Shaping an antibody against a helix-turn-helix protein

How does an antibody grip a helical surface where acidic and basic side chains lie among nonpolar ones? Charges can pair, but must shed water to do so, while nonpolar groups need a matching shape. The target here is a helix-turn-helix protein from Hyphomicrobiales, and the binder is an antibody Fv.

Target: MEAFKLTSPNEILEALAKRMKDRRISANLTQKELAARSGVPYASVRQLETNGKGSLLAAIKLAYALDAEDGFETLFDTKTPRSIEDVIDKPKRKRVR

Starting design: VH: QVQLQQSDAELVKPGASVKISCKASGYNVTGFKMHWVKQKPEQGLEWIGYIYISNGKTKYNEKFKGKATLTADKSSSTAYMQLNSLTSEDSAVYFCKMRVFGYWGQGTTLTVSS VL: DIVMTQSQKFMSTSLGNRVSVTCKASQNIENQLAWFQQKPGQSPKTLIYSASNRESGVPDRFTGSGSGTDFTLTINNVQSEDLAEYFCQQTFTKSGTFGGGTKLEIK

Predicted structure:
């Protein structure tokens, strides 16, 4: 199963921390610059990159500053179990109601 | 350092379409969003949308849905914006920008004239 | 959408003076505001990010302040090369709406 790997929550955190660091470096930003852009304290940026520990809000703010927030927008999203046509629209958006 | 090179100014007739390009160089930037902005002299700057060069995913300002179509070519690190059904209201300078890097393209002037 | 308002469309000052450009957001955007300078015929240049942080290469005479809904770009010791239009942009949401701009003239 080369396309599949079992990972623990801590392994997921470490992978996220690594990807965040790599993206910051690719954006040519220091940790201090990322802290200033995100509004996350420098010590928190360092901690998140080192071991993945920190608040969810801090991680989301860092993702915004790195132009990478789209992944969080879909996290925990579940597909509509029914087809889409039952919720598409009412032909009368002008029908006040 | 990222450099954003846009295609040359365009003079086009109403009803036509135009495709503006923005080539990124200096970094592998395909994992970052390319944003597009419209500027008219008296109306300021408007955000049009963005595209991920790596996978072609887009998001549009609702105002520009149907007017603008964003595409990309990953192999050349180039983003494109097609503007359809041109009118004089589309005459503007159009910029690409990479928000993370703070870099703007040089701008592409579009003139729509009868 | 978050509306960004720059109430002064034009401002005039003299060399060496201090001038302040204001920007008001329609809702709390914390410190997520950028300031841009655009000289005639040029693309915008980032001056300030996150309300108060100068971009690399921006002179110390440019300072940003404010948070929440009220933001100010202050230009101390105005120089002739500061003749430009100044825009704010909220960076709080991905749509990143802009203010209408303030043109600075030097007498």
């Amino acid at each position: 199963m080369e396309a599949f790997k079992l990972t623990s929550p801590n392994e997921i955190l470490e992978a996220l921390a690594k990807r965040m660091k790599d993206r910051r470096i690719s954006a040519n930003l220091t940790q201090k610059e990322l802290a200033a852009r995100s509004g996350v304290p420098y010590a928190s940026v360092r901690q998140l990159e080192t071991n993945g520990k920190g608040s969810l809000l801090a991680a989301i703010k860092l993702a915004y500053a790195l132009d990478a927030e789209d992944g969080f927008e879909t996290l925990f999203d579940t597909k509509t179990p029914r087809s889409i046509e039952d919720v598409i629209d009412k032909p009368k958006r002008k029908r006040v109601r | 350092q990222v450099q954003l090179q846009q295609s040359d100014a365009e003079l086009v007739k109403p009803g036509a379409s135009v495709k503006i390009s923005c080539k990124a160089s200096g970094y592998n930037v395909t994992g970052f969003k390319m944003h597009w902005v419209k500027q008219k002299p008296e109306q300021g700057l408007e955000w049009i949308g963005y595209i991920y060069i790596s996978n072609g995913k887009t998001k549009y300002n609702e105002k520009f849905k149907g007017k603008a179509t964003l595409t990309a070519d990953k192999s050349s690190s180039t983003a494109y914006m097609q503007l359809n059904s041109l009118t004089s209201e589309d005459s503007a300078v159009y910029f690409c920008k990479m928000r993370v890097f703070g870099y703007w393209g040089q701008g592409t002037t579009l003139t729509v004239s009868s | 959408d978050i509306v960004m308002t720059q109430s002064q469309k034009f401002m005039s000052t003299s060399l060496g003076n201090r001038v302040s450009v204001t920007c008001k957001a329609s809702q709390n955007i914390e410190n997520q505001l950028a300031w841009f300078q655009q000289k005639p015929g040029q693309s915008p240049k980032t001056l300030i990010y996150s309300a108060s942080n100068r971009e690399s290469g921006v002179p110390d005479r440019f300072t940003g302040s404010g948070s929440g809904t009220d933001f100010t770009l202050t230009i101390n010791n105005v120089q002739s090369e500061d003749l430009a239009e100044y825009f704010c942009q909220q960076t709080f949401t991905k749509s990143g709406t802009f203010g209408g701009g303030t043109k600075l003239e030097i007498k």

All structures and outcomes here are computed, and none is measured. Binder residues are marked HC (heavy chain) or LC (light chain) and numbered sequentially along each chain; unmarked residues are the target's. Each round is compared with the reference, the best design so far.

Problem: Is complex formation favoured or disfavoured by HC F32V, LC Y49M and LC F92I together?

Solution: Disfavoured, in the prediction. In the starting design, HC F32 (CDR-H1) rests on R23, S26 and A27, framework LC Y49 lies against A36 and R37, and LC F92 (CDR-L3) grazes Y64. With all three rings gone, the model cannot place the binder reliably, and no single mutation can be blamed.

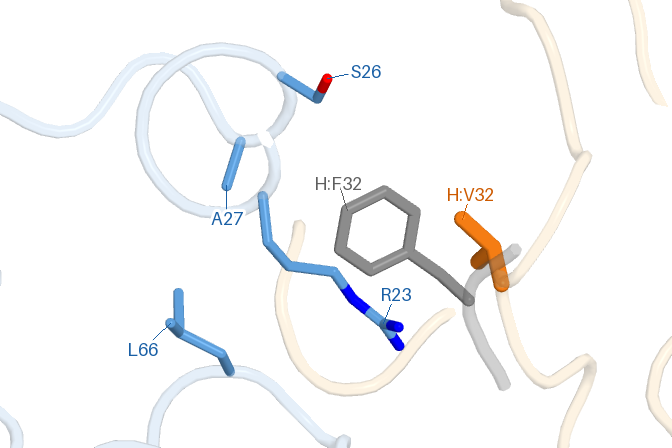
HC F32V beside R23, S26, A27 and L66, with the old side chain gray, the new one orange and target residues blue. Each close-up shows one of several predicted models, with close polar atoms joined by dashes; the text follows the consensus of the predictions, so the two can differ.

Problem: What is HC G31N likely to do to binding?

Solution: Likely enhance it. This CDR-H1 position keeps its backbone hydrogen bond to R23. HC N28 gains a hydrogen bond to S26 and HC Y52 one to the D67 backbone, while HC K33 and HC H35 lose polar links to D67. Replacing flexible glycine may steady the loop. This becomes the reference.

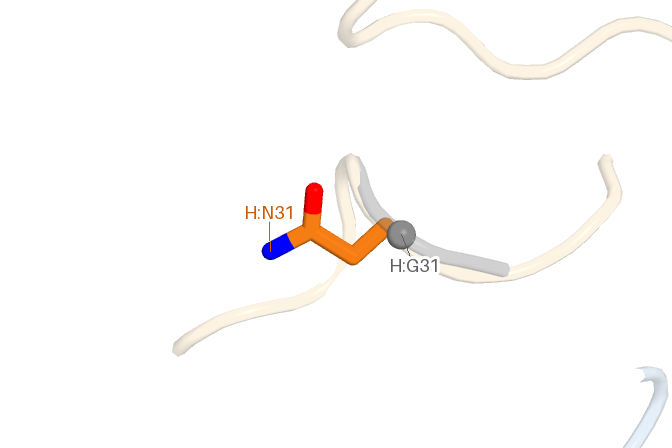
HC G31N, with no target residue near enough to draw.

Problem: Would HC N31L be considered an affinity-maturing change?

Solution: No, predicted affinity stays flat. Leucine keeps the backbone bond and adds packing on R23, but the previous round's contact changes reverse. Having a side chain here seems to matter more than its polarity. Asparagine stays.

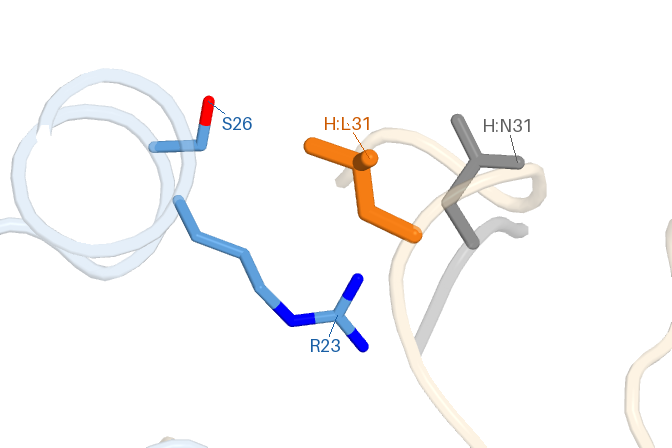
HC N31L near R23 and S26, with the old binder laid onto the new pose.

Problem: Is the HC F32V variant better, worse or a tie?

Solution: Worse, as computed. The ring covers R23, S26 and A27, whereas valine makes no lasting contact, probably because it is too short to reach this helix. The reference stands.

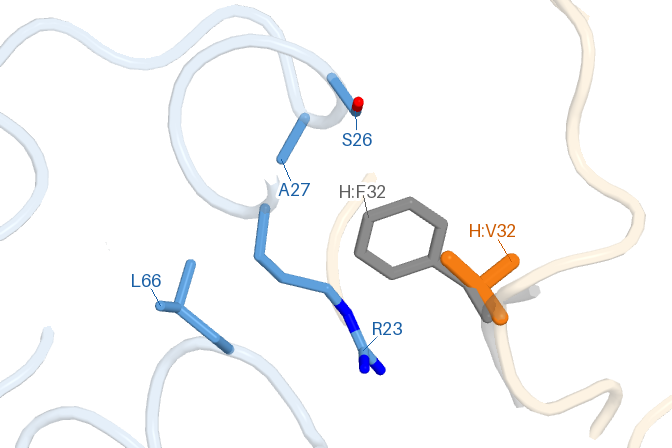
HC F32V beside R23, S26, A27 and L66.

Problem: Does LC S50K loosen the binder's hold?

Solution: Yes, the modelled hold is reduced. This CDR-L2 serine hydrogen-bonds to the backbone of A36 and R37. Lysine keeps only the R37 bond and leans on R37 and S38, while LC E30 loses its salt bridge to K61. A small hydroxyl probably fits this helix end better, and serine stays.

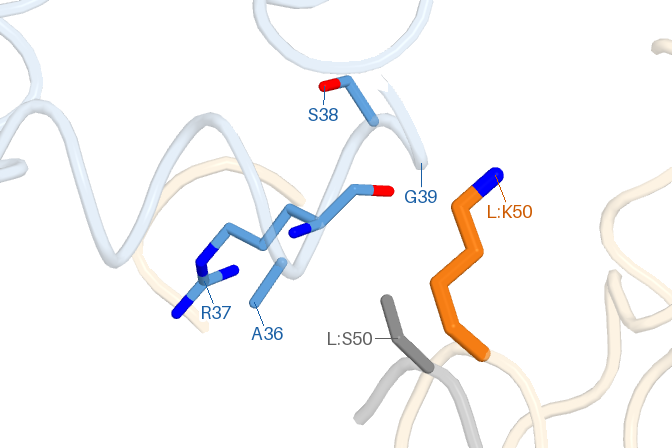
LC S50K beside A36, R37, S38 and G39.

Problem: Is complex formation favoured or disfavoured by HC V29T, HC K33P and HC F101G together?

Solution: Strongly disfavoured, by prediction. HC position 29 (CDR-H1) has no steady contact either way. Proline at HC 33, in the same loop, still touches D67 but loses the salt bridge to E69, and glycine at HC 101 (CDR-H3) gives up packing on A27. Lost packing and altered loop shape could both contribute. None is kept.

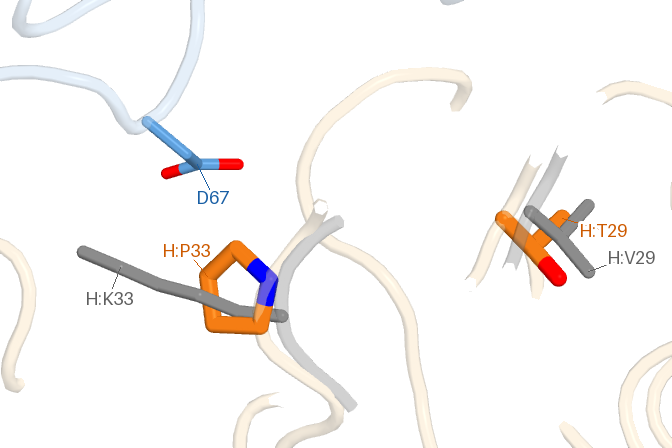
HC K33P and HC V29T with D67, the old binder laid onto the new pose.

Problem: What is LC F92M likely to do to binding?

Solution: Likely nothing. The ring only brushes Y64 and methionine finds no steady partner, so there seems little to lose. The reference is unchanged.

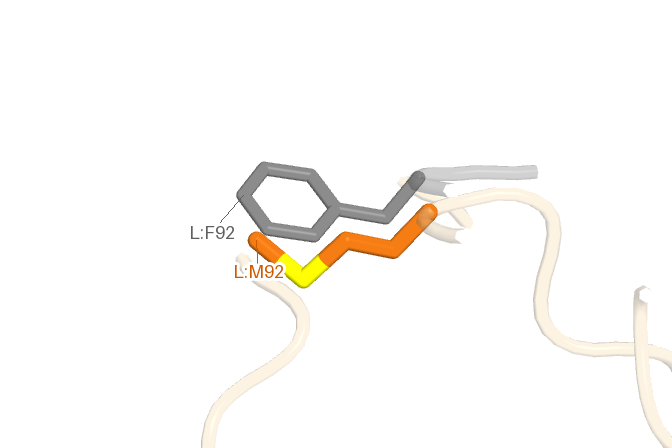
LC F92M, with no target residue in drawing range.

Problem: Would HC Y50D count as affinity maturation?

Solution: No, computed affinity stays level. This CDR-H2 tyrosine hydrogen-bonds to D70, and aspartate puts a like charge there instead. The contacts do not explain why this is tolerated. Tyrosine stays.

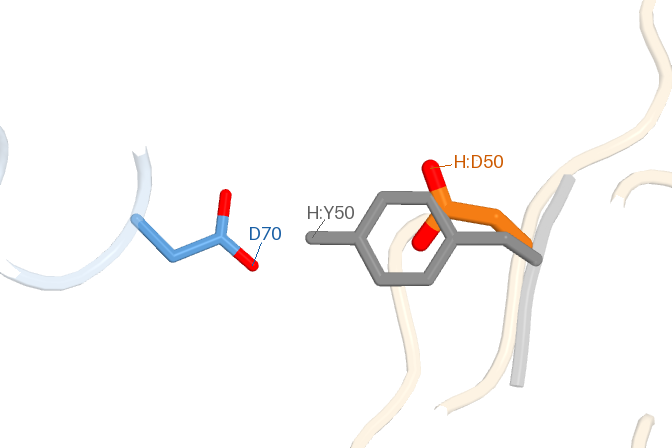
HC Y50D beside D70.

Problem: Better, worse or tie for HC F32I?

Solution: Far worse, in the model. Like valine, isoleucine loses the packing on R23, S26 and A27, so being nonpolar is apparently not enough without the ring's reach and flat face. The contacts do not explain the larger penalty. Phenylalanine stays.

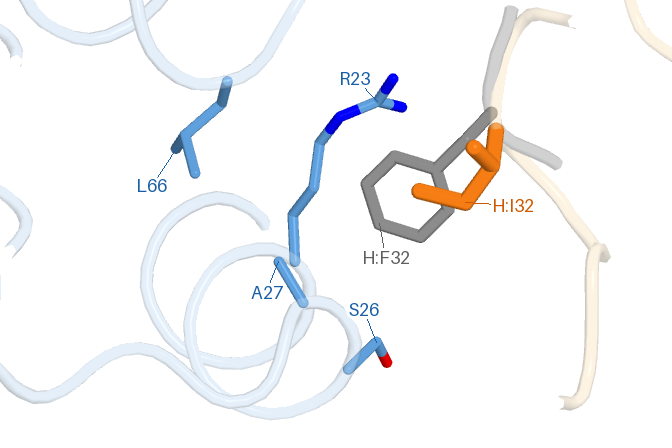
HC F32I beside R23, S26, A27 and L66.

Problem: May I ask whether HC R99K weakens the hold on the target?

Solution: No, the predicted hold is unaffected. This CDR-H3 arginine bonds to the Y64 backbone and pairs with D67, while lysine merely packs on D67. HC K33 and HC H35 regain polar links to D67, which may compensate. Arginine stays.

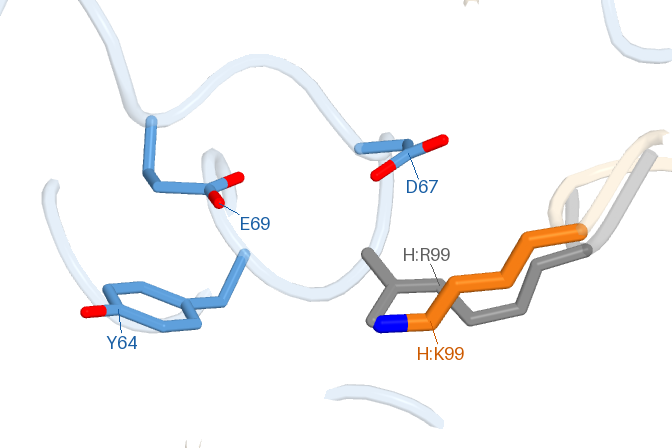
HC R99K near Y64, D67 and E69.

Problem: Does HC K33L favour or disfavour complex formation?

Solution: It is predicted to favour it. Leucine gives up the salt bridge to E69, keeps packing on D67 and adds a backbone hydrogen bond there. HC F32 now reaches L66 and LC K94 bonds to the Y64 backbone, although HC R99 loses its polar contacts. Leucine may settle in at a lower cost in shed water than lysine. This is the new reference.

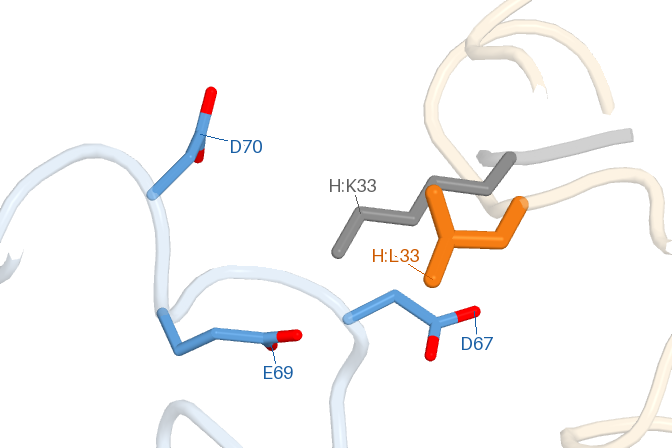
HC K33L beside D67, E69 and D70.

Problem: What are HC F32L, HC L33K and LC Y49D together likely to do to binding?

Solution: Likely diminish it greatly. Of the ring's partners R23, S26, A27, L66 and D67, leucine at HC 32 keeps only D67. HC K33 recovers its salt bridge to E69, and LC D49 trades packing on R37 for a salt bridge. The added pairs apparently cannot offset the lost packing, though the three effects are not separable. The reference stands.

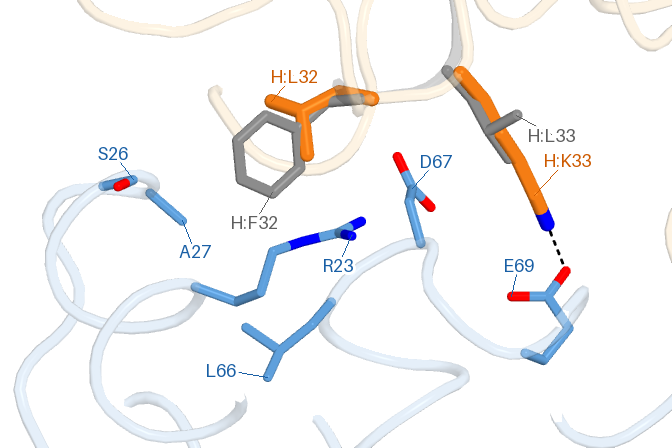
HC F32L and HC L33K with R23, S26, A27, L66, D67 and E69.

Problem: Would HC N31L, HC Y52R and LC Q32R together be affinity-maturing?

Solution: Yes, they mature predicted affinity. HC L31 keeps the backbone bond to R23. HC R52 (CDR-H2) retains tyrosine's bond to the D67 backbone and adds a salt bridge to D70, despite nearing the positive R23. LC R32 (CDR-L1) bonds to the backbone of both A36 and R37, where glutamine reaches only R37. Arginine plausibly suits both acid and backbone oxygens, but the credit belongs to the set, which becomes the reference.

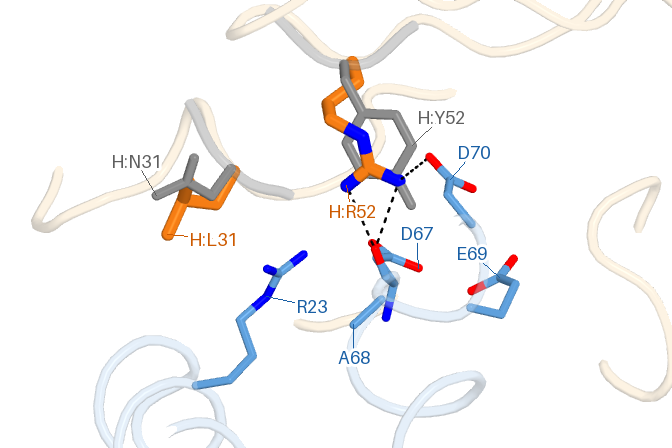
HC Y52R and HC N31L with R23, D67, E69 and D70.

Problem: Which tag fits LC R32W: better, worse or tie?

Solution: A computed tie. Tryptophan exchanges the bonds to the A36 and R37 backbone for packing on S38 and Y64, and LC E30 pairs with K61. The trade appears even, and arginine stays.

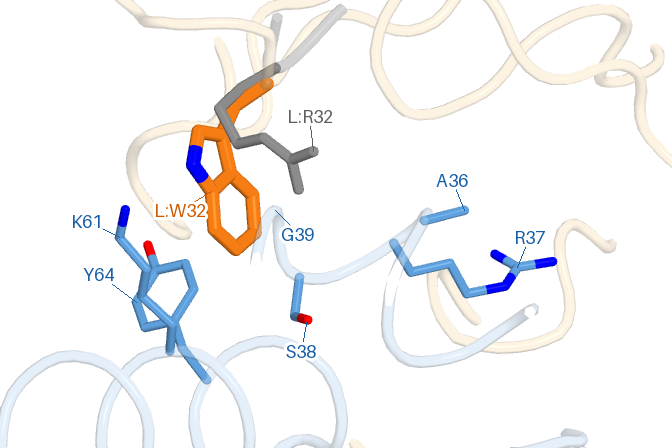
LC R32W among A36, R37, S38, K61 and Y64.

Problem: Does LC E55Q reduce how well the binder holds on?

Solution: No, the modelled hold is about the same. This CDR-L2 glutamate forms a salt bridge with R37, which glutamine hardly touches. That pair seems to contribute little overall. Glutamate stays.

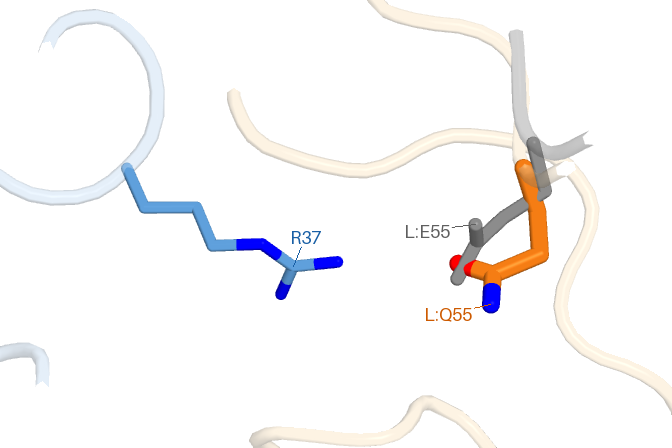
LC E55Q near R37, with the old binder laid onto the new pose.

Problem: Is complex formation favoured or disfavoured by HC L33K alone?

Solution: Disfavoured, the model predicts. Lysine keeps both contacts with D67 and pairs with E69, but LC K94 (CDR-L3) loses its salt bridges to D67 and E69 and a bond to the Y64 backbone, pairing with E73 instead. The two lysines may compete for the same acids. Leucine stays.

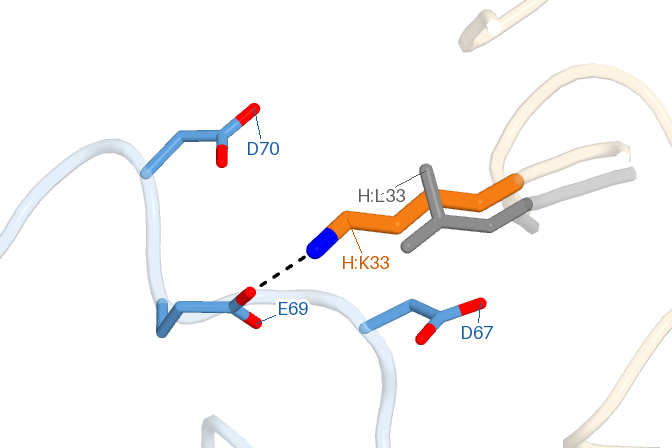
HC L33K beside D67, E69 and D70.

Problem: What is LC F92L likely to do to binding?

Solution: Likely nothing. Both side chains only skim Y64, suggesting that this position carries little load. The reference is unchanged.

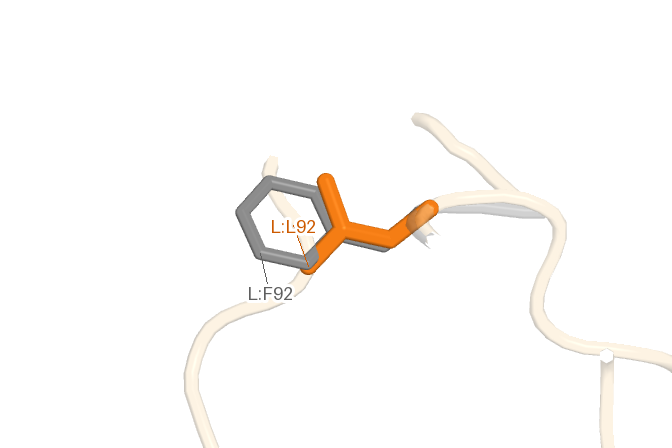
LC F92L, with no target residue close enough to draw.

The best design comes from round 13 and carries HC G31L, HC K33L, HC Y52R and LC Q32R. Its predicted binding is far better than the start's, and its interface is modelled with confidence.

Final design: VH: QVQLQQSDAELVKPGASVKISCKASGYNVTLFLMHWVKQKPEQGLEWIGYIRISNGKTKYNEKFKGKATLTADKSSSTAYMQLNSLTSEDSAVYFCKMRVFGYWGQGTTLTVSS VL: DIVMTQSQKFMSTSLGNRVSVTCKASQNIENRLAWFQQKPGQSPKTLIYSASNRESGVPDRFTGSGSGTDFTLTINNVQSEDLAEYFCQQTFTKSGTFGGGTKLEIK

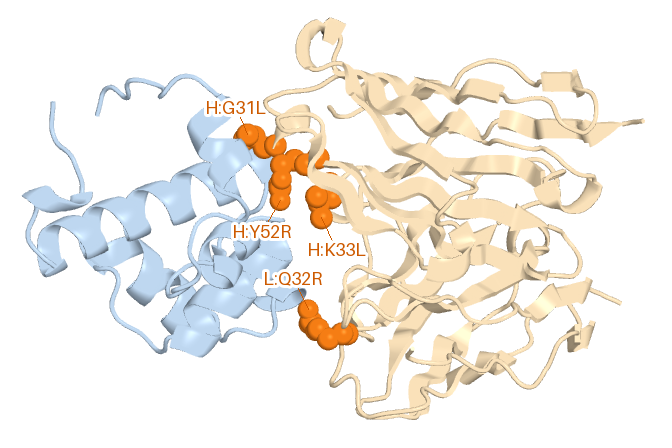
The whole final complex, with the target pale blue, the binder pale orange and side chains changed from the start as orange spheres.

What does this target want? The predictions favour phenylalanine at HC 32, spread over R23, S26, A27, L66 and D67, flanked by asparagine or leucine at HC 31 and leucine against D67 at HC 33. In the best model, HC R52, HC K57 and LC K94 supply positive charge to the acidic stretch from D67 to E73. At the helix end around A36 and R37, the predictions favour a small serine at LC 50 and accept arginine or tryptophan at LC 32. LC 55, LC 92, HC 50 and HC 99 tolerate the replacements tried.

The predictions argue against smaller aliphatic residues at HC 32, lysine at HC 33 or LC 50, and assuming that another salt bridge must help. The aromatic rings at HC 101 and LC 49 seem prudent to keep, although their removal is tested only alongside other mutations.